Student: The target is a class I SAM-dependent methyltransferase from Thermococcus.

Target sequence: MRKKFQEKHGFEPLDGHFLSVPIPTESADTVITTYAFHHVPDEEKEDAIKEMLRVLKPSGKIVIADVMFESEEEKMRIGEEDGLKEEIEDEYFVTVDKLRKICGKLGLECRFERVNRYVWIAELFTPDRKG

Starting binder sequence: GIIRFRVNGEVLSPDKIIALLYNFSVKSFEDDEEIHFLLALDGKNNRAILYITKFDEDDDDEEQIEIDISIEGEEIDVTELAREIMENNEDFFQ

Tutor: All structures and binding outcomes here come from a prediction model; none is measured.

Student: Does L38I+G43R improve binding, or is it a liability?

Tutor: It improves predicted binding and becomes the working design. On the binder's third strand, I38 keeps leucine's contact with target F18 and trades V31 and M52 for V21. In the following loop, R43 keeps its backbone hydrogen bond to target D29 and adds packing and a salt bridge there. Either substitution could account for the gain.

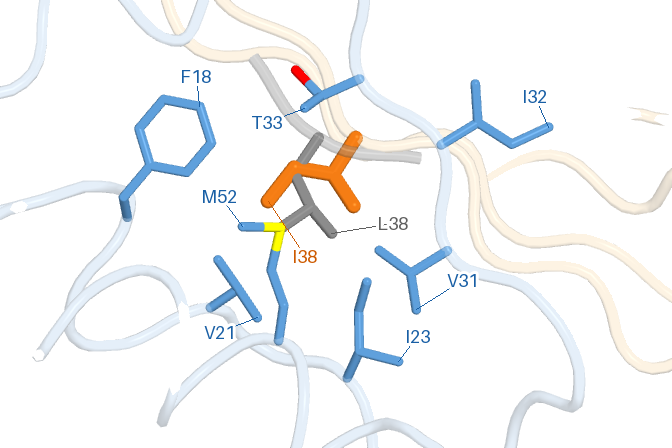
L38I near target F18, V21, V31 and M52, with the old side chain gray, the new one orange and target residues blue. The close-ups each come from a single predicted structure, whose polar contacts are dashed; the text goes by what most predictions agree on, which may be fewer bonds.

Student: What does D42E do to affinity for the target?

Tutor: It reduces predicted affinity, so D42 stays. This third-strand aspartate forms a salt bridge with target K57, despite the like charge of target D29 nearby. Glutamate hardly reaches either, the binder shifts, and its R43 loses the salt bridge to target D29. The longer side chain seems to fit poorly here.

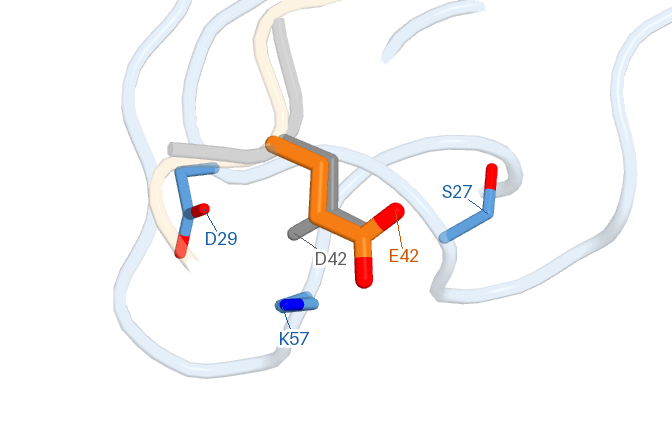
D42E with target S27, D29 and K57.

Student: How does R43W+F93Q change affinity?

Tutor: The prediction is that it rises, and both substitutions carry forward. W43 gives up the salt bridge but still lies against target D29 and keeps the backbone hydrogen bond. Near the binder's tail, Q93 abandons phenylalanine's contacts with target V67, L84, E87 and F93, only grazing N116 and Y118. The pose shifts, and these contacts don't explain the improvement.

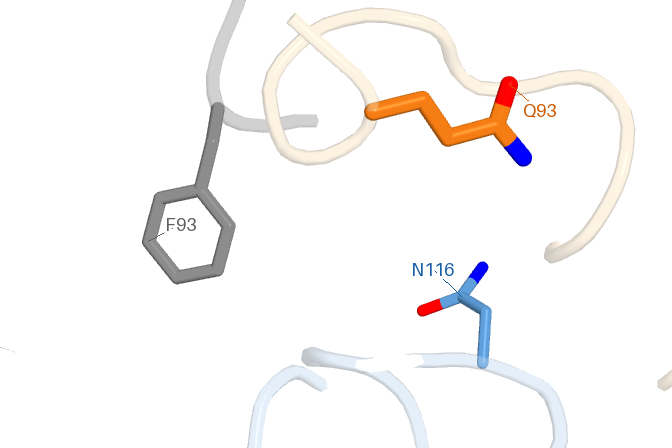
F93Q near target N116, with the old binder laid onto the new pose.

Student: Does L21R help binding or hurt it?

Tutor: It hurts predicted binding badly and is discarded. L21, in the binder's first helix, rests against target I32. With arginine, the model cannot place the binder reliably. A charged group is probably hard to accommodate in that hydrophobic contact.

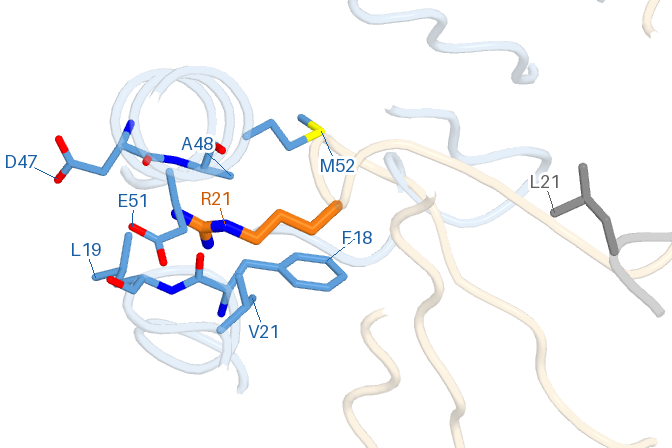
L21R laid onto the earlier design's pose, near target F18, L19, V21 and E51.

Student: What does D59I+N89A do to affinity?

Tutor: It lowers computed affinity, so neither is kept. Both are binder loop positions. Residue 59 has no stable target contact before or after, while alanine at 89 loses asparagine's packing against target Y35. That loss may matter, but so may placing a hydrophobic isoleucine in a loop.

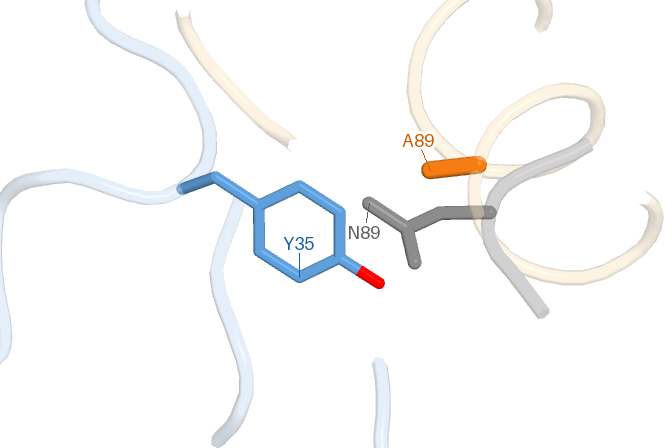
N89A beside target Y35.

Student: How does Y51Q change affinity?

Tutor: It probably leaves it about unchanged in the model, and Y51 stays. On the binder's fourth strand, tyrosine lies against target V21 and P22, whereas glutamine meets I23. The pose shifts, with binder H36 trading target F18 and H39 for T33 and F37. The aromatic ring appears replaceable.

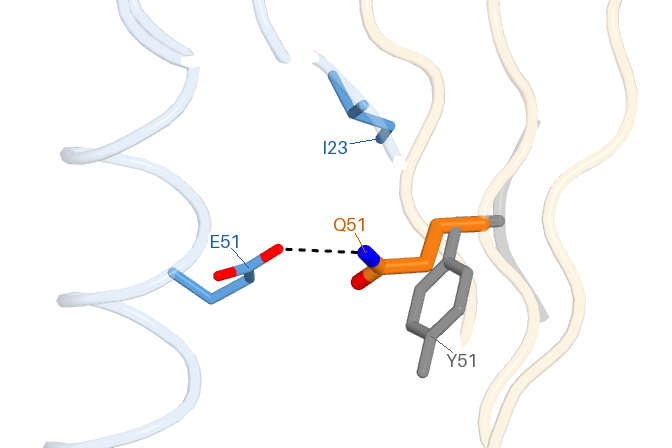
Y51Q near target I23 and E51, with the old binder laid onto the new pose.

Student: Does K44E improve binding, or is it a liability?

Tutor: It improves predicted binding and joins the working design. Lysine in this binder loop only brushes target D29 and K57, while glutamate forms a salt bridge with K57. As this substitution comes alone, the gain belongs to it, most likely because an attraction replaces neighboring positive charges.

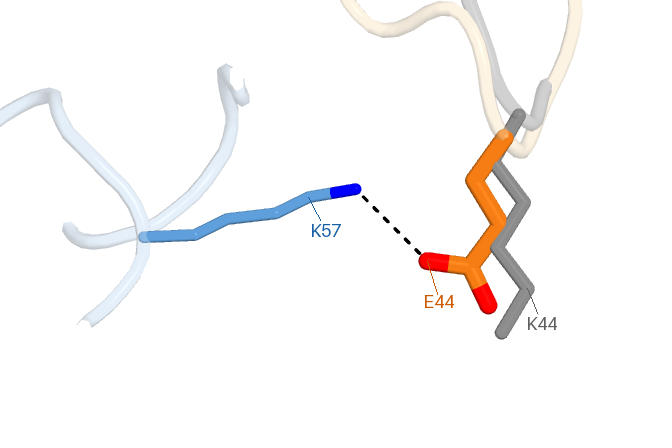
K44E beside target K57.

Student: What does N45Q+Q93T+Q94R do to affinity?

Tutor: It reduces predicted affinity, and the working design stands. Binder loop positions 45 and 94 make no lasting target contact in either form, and T93 skims target N116 just as glutamine does. Elsewhere, binder L21 leaves target I32 while other packing appears. The contacts offer no clear cause.

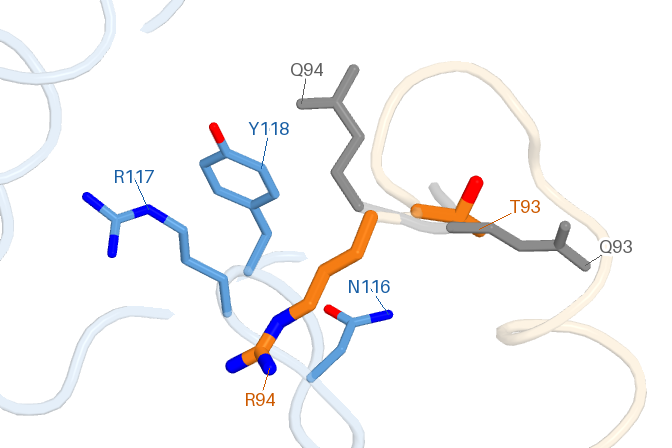
Q93T+Q94R near target N116, R117 and Y118.

Student: How does E62V+D91S change affinity?

Tutor: It is expected to fall, so both are dropped. E62, on the binder's fifth strand, touches and hydrogen-bonds to target H17; valine keeps the touch but cannot form that bond. Binder loop position 91 has no consistent partner either way. The missing bond is a plausible cause, though D91S may contribute.

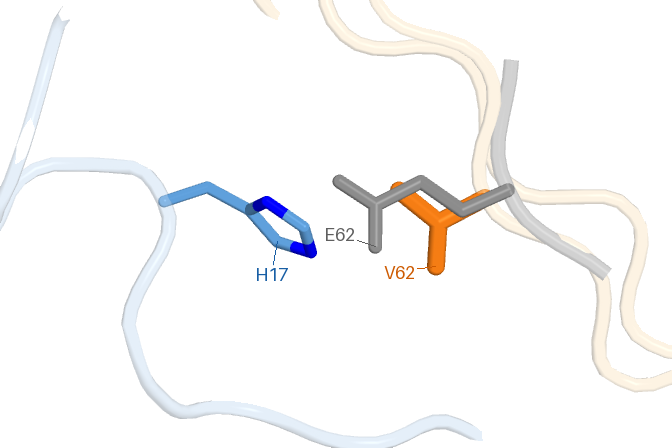
E62V beside target H17.

Student: Is S25A+S28G+I38V an improvement or a liability?

Tutor: It's a large predicted liability and is set aside. In the binder's first helix, S25 hydrogen-bonds to target T34 and packs against Y35, while S28 bonds to the backbone of target Y35. Without their hydroxyls, both positions disengage. The smaller V38 also loses target F18, and the pose shifts. Any of these losses could matter.

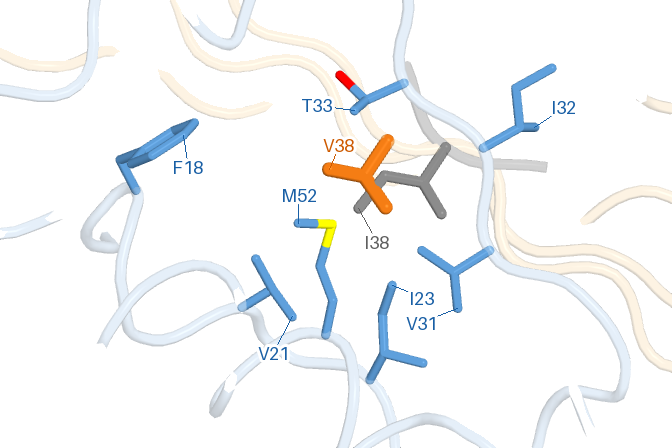
I38V near target F18, V31 and I32.

Student: What does W43R+T79V do to affinity?

Tutor: It reduces predicted affinity sharply, so neither carries forward. R43 regains a salt bridge with target D29 and adds a hydrogen bond to T30. In the binder's second helix, however, T79 hydrogen-bonds to target K61 and E123, and valine merely packs against I121 and E123. Those charged groups may miss the hydroxyl, but losing tryptophan could also be responsible.

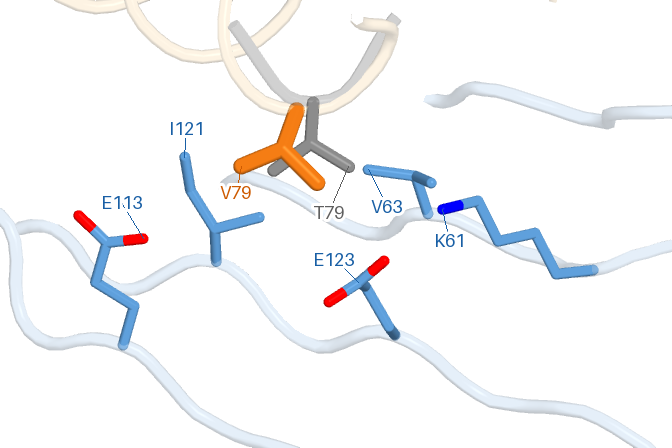
T79V among target K61, I121 and E123.

Student: How does S25A+W43R change affinity?

Tutor: It drops a long way in the prediction, and the working design holds. A25 again loses target T34 and Y35, and the salt bridge from R43 to target D29 brings no rescue. Each substitution also appears in another poor variant, so both are suspect, with neither tested alone.

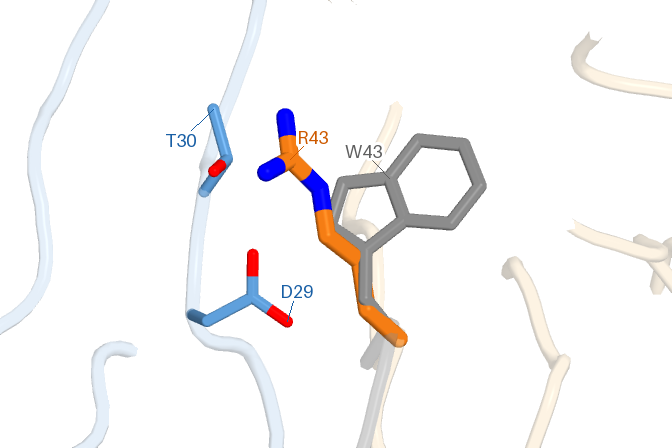
W43R beside target D29 and T30.

Student: Does L39F+L41E help binding or hurt it?

Tutor: It hurts predicted binding greatly and is rejected. Both leucines belong to the binder's third strand, which pairs with a target strand: backbone hydrogen bonds join residue 39 to target I32, and residue 41 to target D29 and T30. Those bonds survive. F39 still packs against target I32, while E41 replaces packing on target T30 with a hydrogen bond. Extra bulk, or an acid near target D29, may be the trouble.

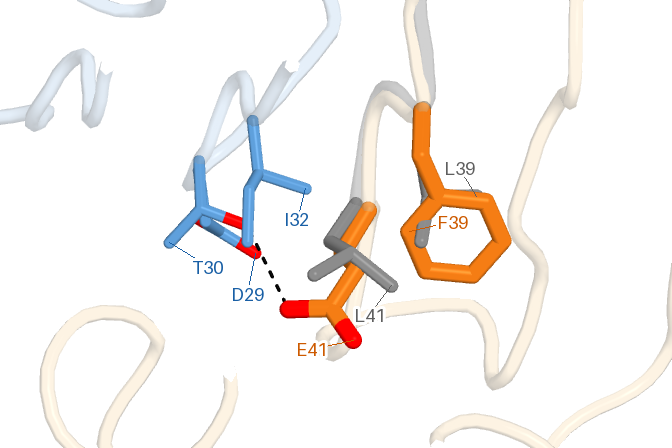
L39F+L41E with target D29, T30 and I32.

Student: What does L39I+E57Q+E62D do to affinity?

Tutor: It reduces predicted affinity severely, leaving no trustworthy pose, so none is kept. In the working design, L39 pairs with target I32, loop residue E57 touches target M1, and E62 bonds to target H17. Even conservative substitutions can be disruptive together, and without new contacts to inspect, the cause stays open.

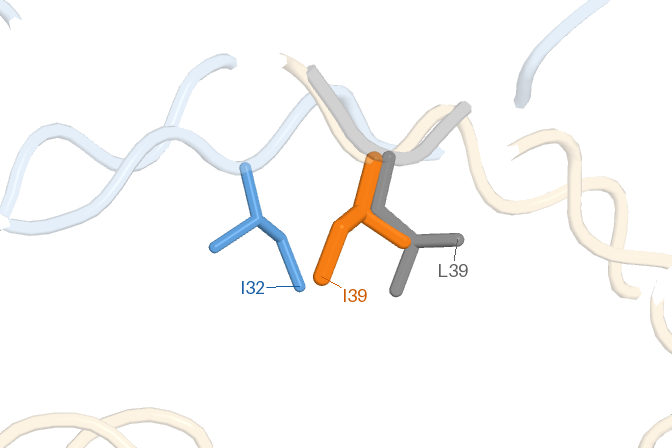
L39I beside target I32.

Student: How does D42S+M86R change affinity?

Tutor: Predicted affinity falls steeply, again without a reliable pose, and the pair is discarded. Serine removes the charge that binder D42 offers target K57. M86, in the binder's second helix, nestles among target Y35, A65, D66 and V119, a mostly hydrophobic patch that probably suits arginine poorly. Either change could be to blame.

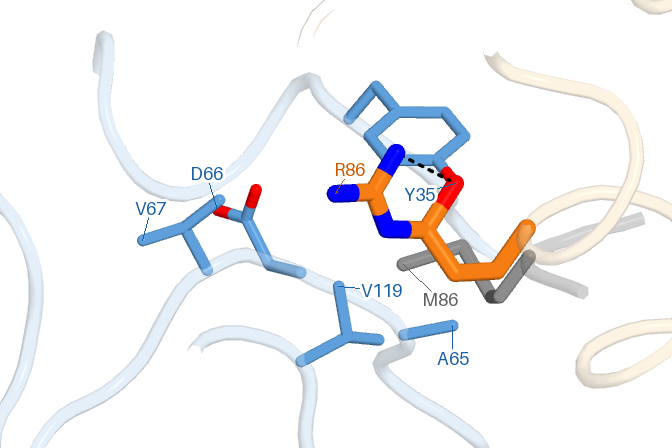
M86R among target Y35, A65, D66 and V119.

Student: Does F37G+E57L+Q93L improve binding, or is it a liability?

Tutor: It improves predicted binding and becomes the working design. On the third strand, G37 sheds phenylalanine's packing against target T34 and A36 but keeps the backbone hydrogen bond to target T33. L57 touches target M1, as glutamate does. L93 settles against target V67 and Y118, where glutamine only grazes N116. That hydrophobic contact may help, though the credit cannot be divided.

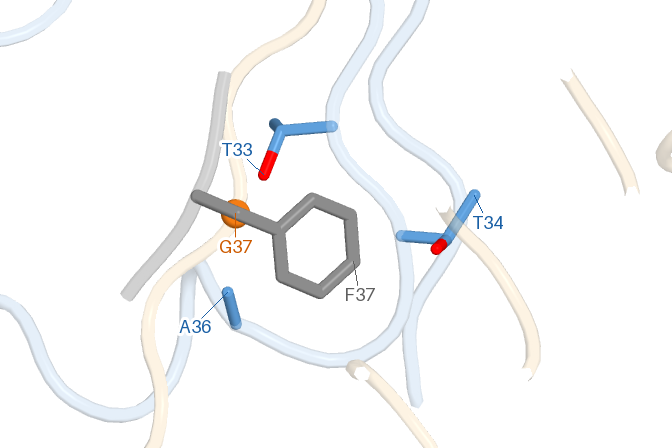
F37G beside target T33, T34 and A36.

Student: What does W43R+D91S do to affinity?

Tutor: It reduces computed affinity heavily, so W43 and D91 stay. R43 bonds to target D29 and T30, while binder position 91 remains out of steady contact. Binder E44 and T53 lose hydrogen bonds to target D29 and G16, respectively. Every return from tryptophan to arginine fares much worse, which suggests tryptophan is preferred, although another substitution always accompanies it.

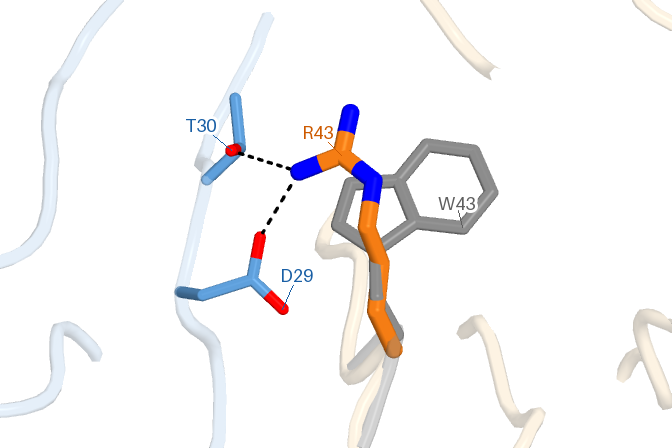
W43R with target D29 and T30.

Student: How does D60G+E66L change affinity?

Tutor: Predicted affinity is about the same, and the working design is retained. Both sit on the binder's fifth strand. Position 60 has no regular target partner, and L66 packs against target P22, which glutamate scarcely reaches. Other contacts come and go, and the added packing brings no evident net benefit.

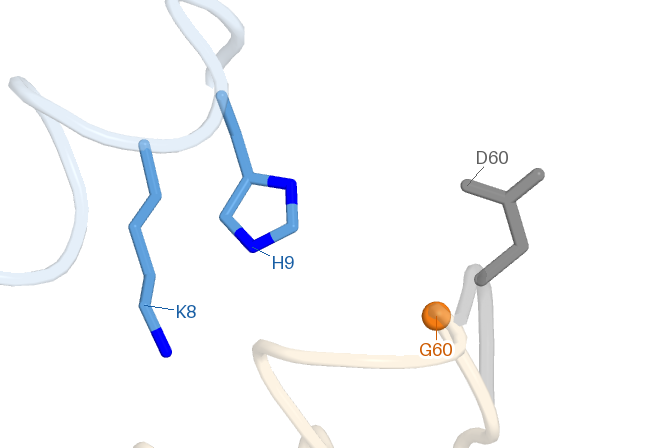
D60G near target K8 and H9.

Student: Which design is best overall?

Tutor: The one carrying F37G+L38I+G43W+K44E+E57L+F93L. It is predicted to bind far better than the start, with a confidently modelled interface.

Its sequence: GIIRFRVNGEVLSPDKIIALLYNFSVKSFEDDEEIHGILALDWENNRAILYITKFDLDDDDEEQIEIDISIEGEEIDVTELAREIMENNEDFLQ

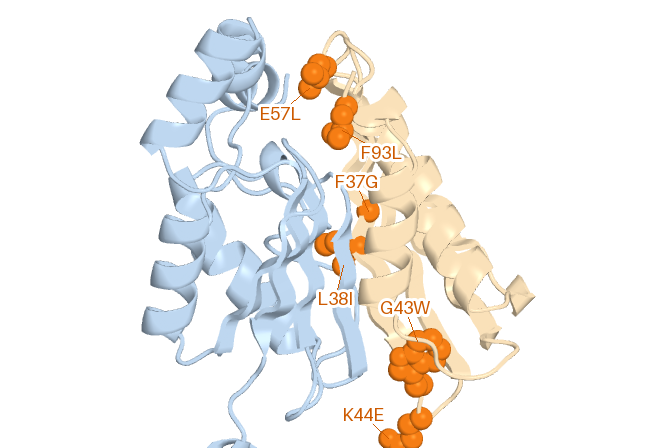
The final complex, with the target pale blue, the binder pale orange and side chains that differ from the start as orange spheres.

Student: What does this target want from a binder?

Tutor: The predictions favor a binder strand whose backbone pairs along target D29 to T33. Leucines at binder 39 and 41 cover target I32 and T30, isoleucine at 38 meets target F18, and 37 can manage without a side chain. Where that strand ends, they favor aspartate at 42 and glutamate at 44 facing target K57, and probably tryptophan at 43 against target D29.

Around the strand, they favor hydrophobic side chains at binder 21, against target I32; at 86, against target Y35, A65 and V119; and perhaps at 93, against target V67 and Y118. Small hydroxyl side chains appear to suit binder 25, bonding to target T34, and 79, bonding to target K61 and E123. Binder 51 and 66 seem more tolerant.

The clearest things to avoid are arginine at binder 21, glutamate at 42 and lysine at 44, each compared in isolation. Combined substitutions also argue, less firmly, against removing those hydroxyls, putting charge at 41 or 86, or replacing tryptophan at 43 with arginine. An added salt bridge or packing contact does not by itself guarantee better predicted binding.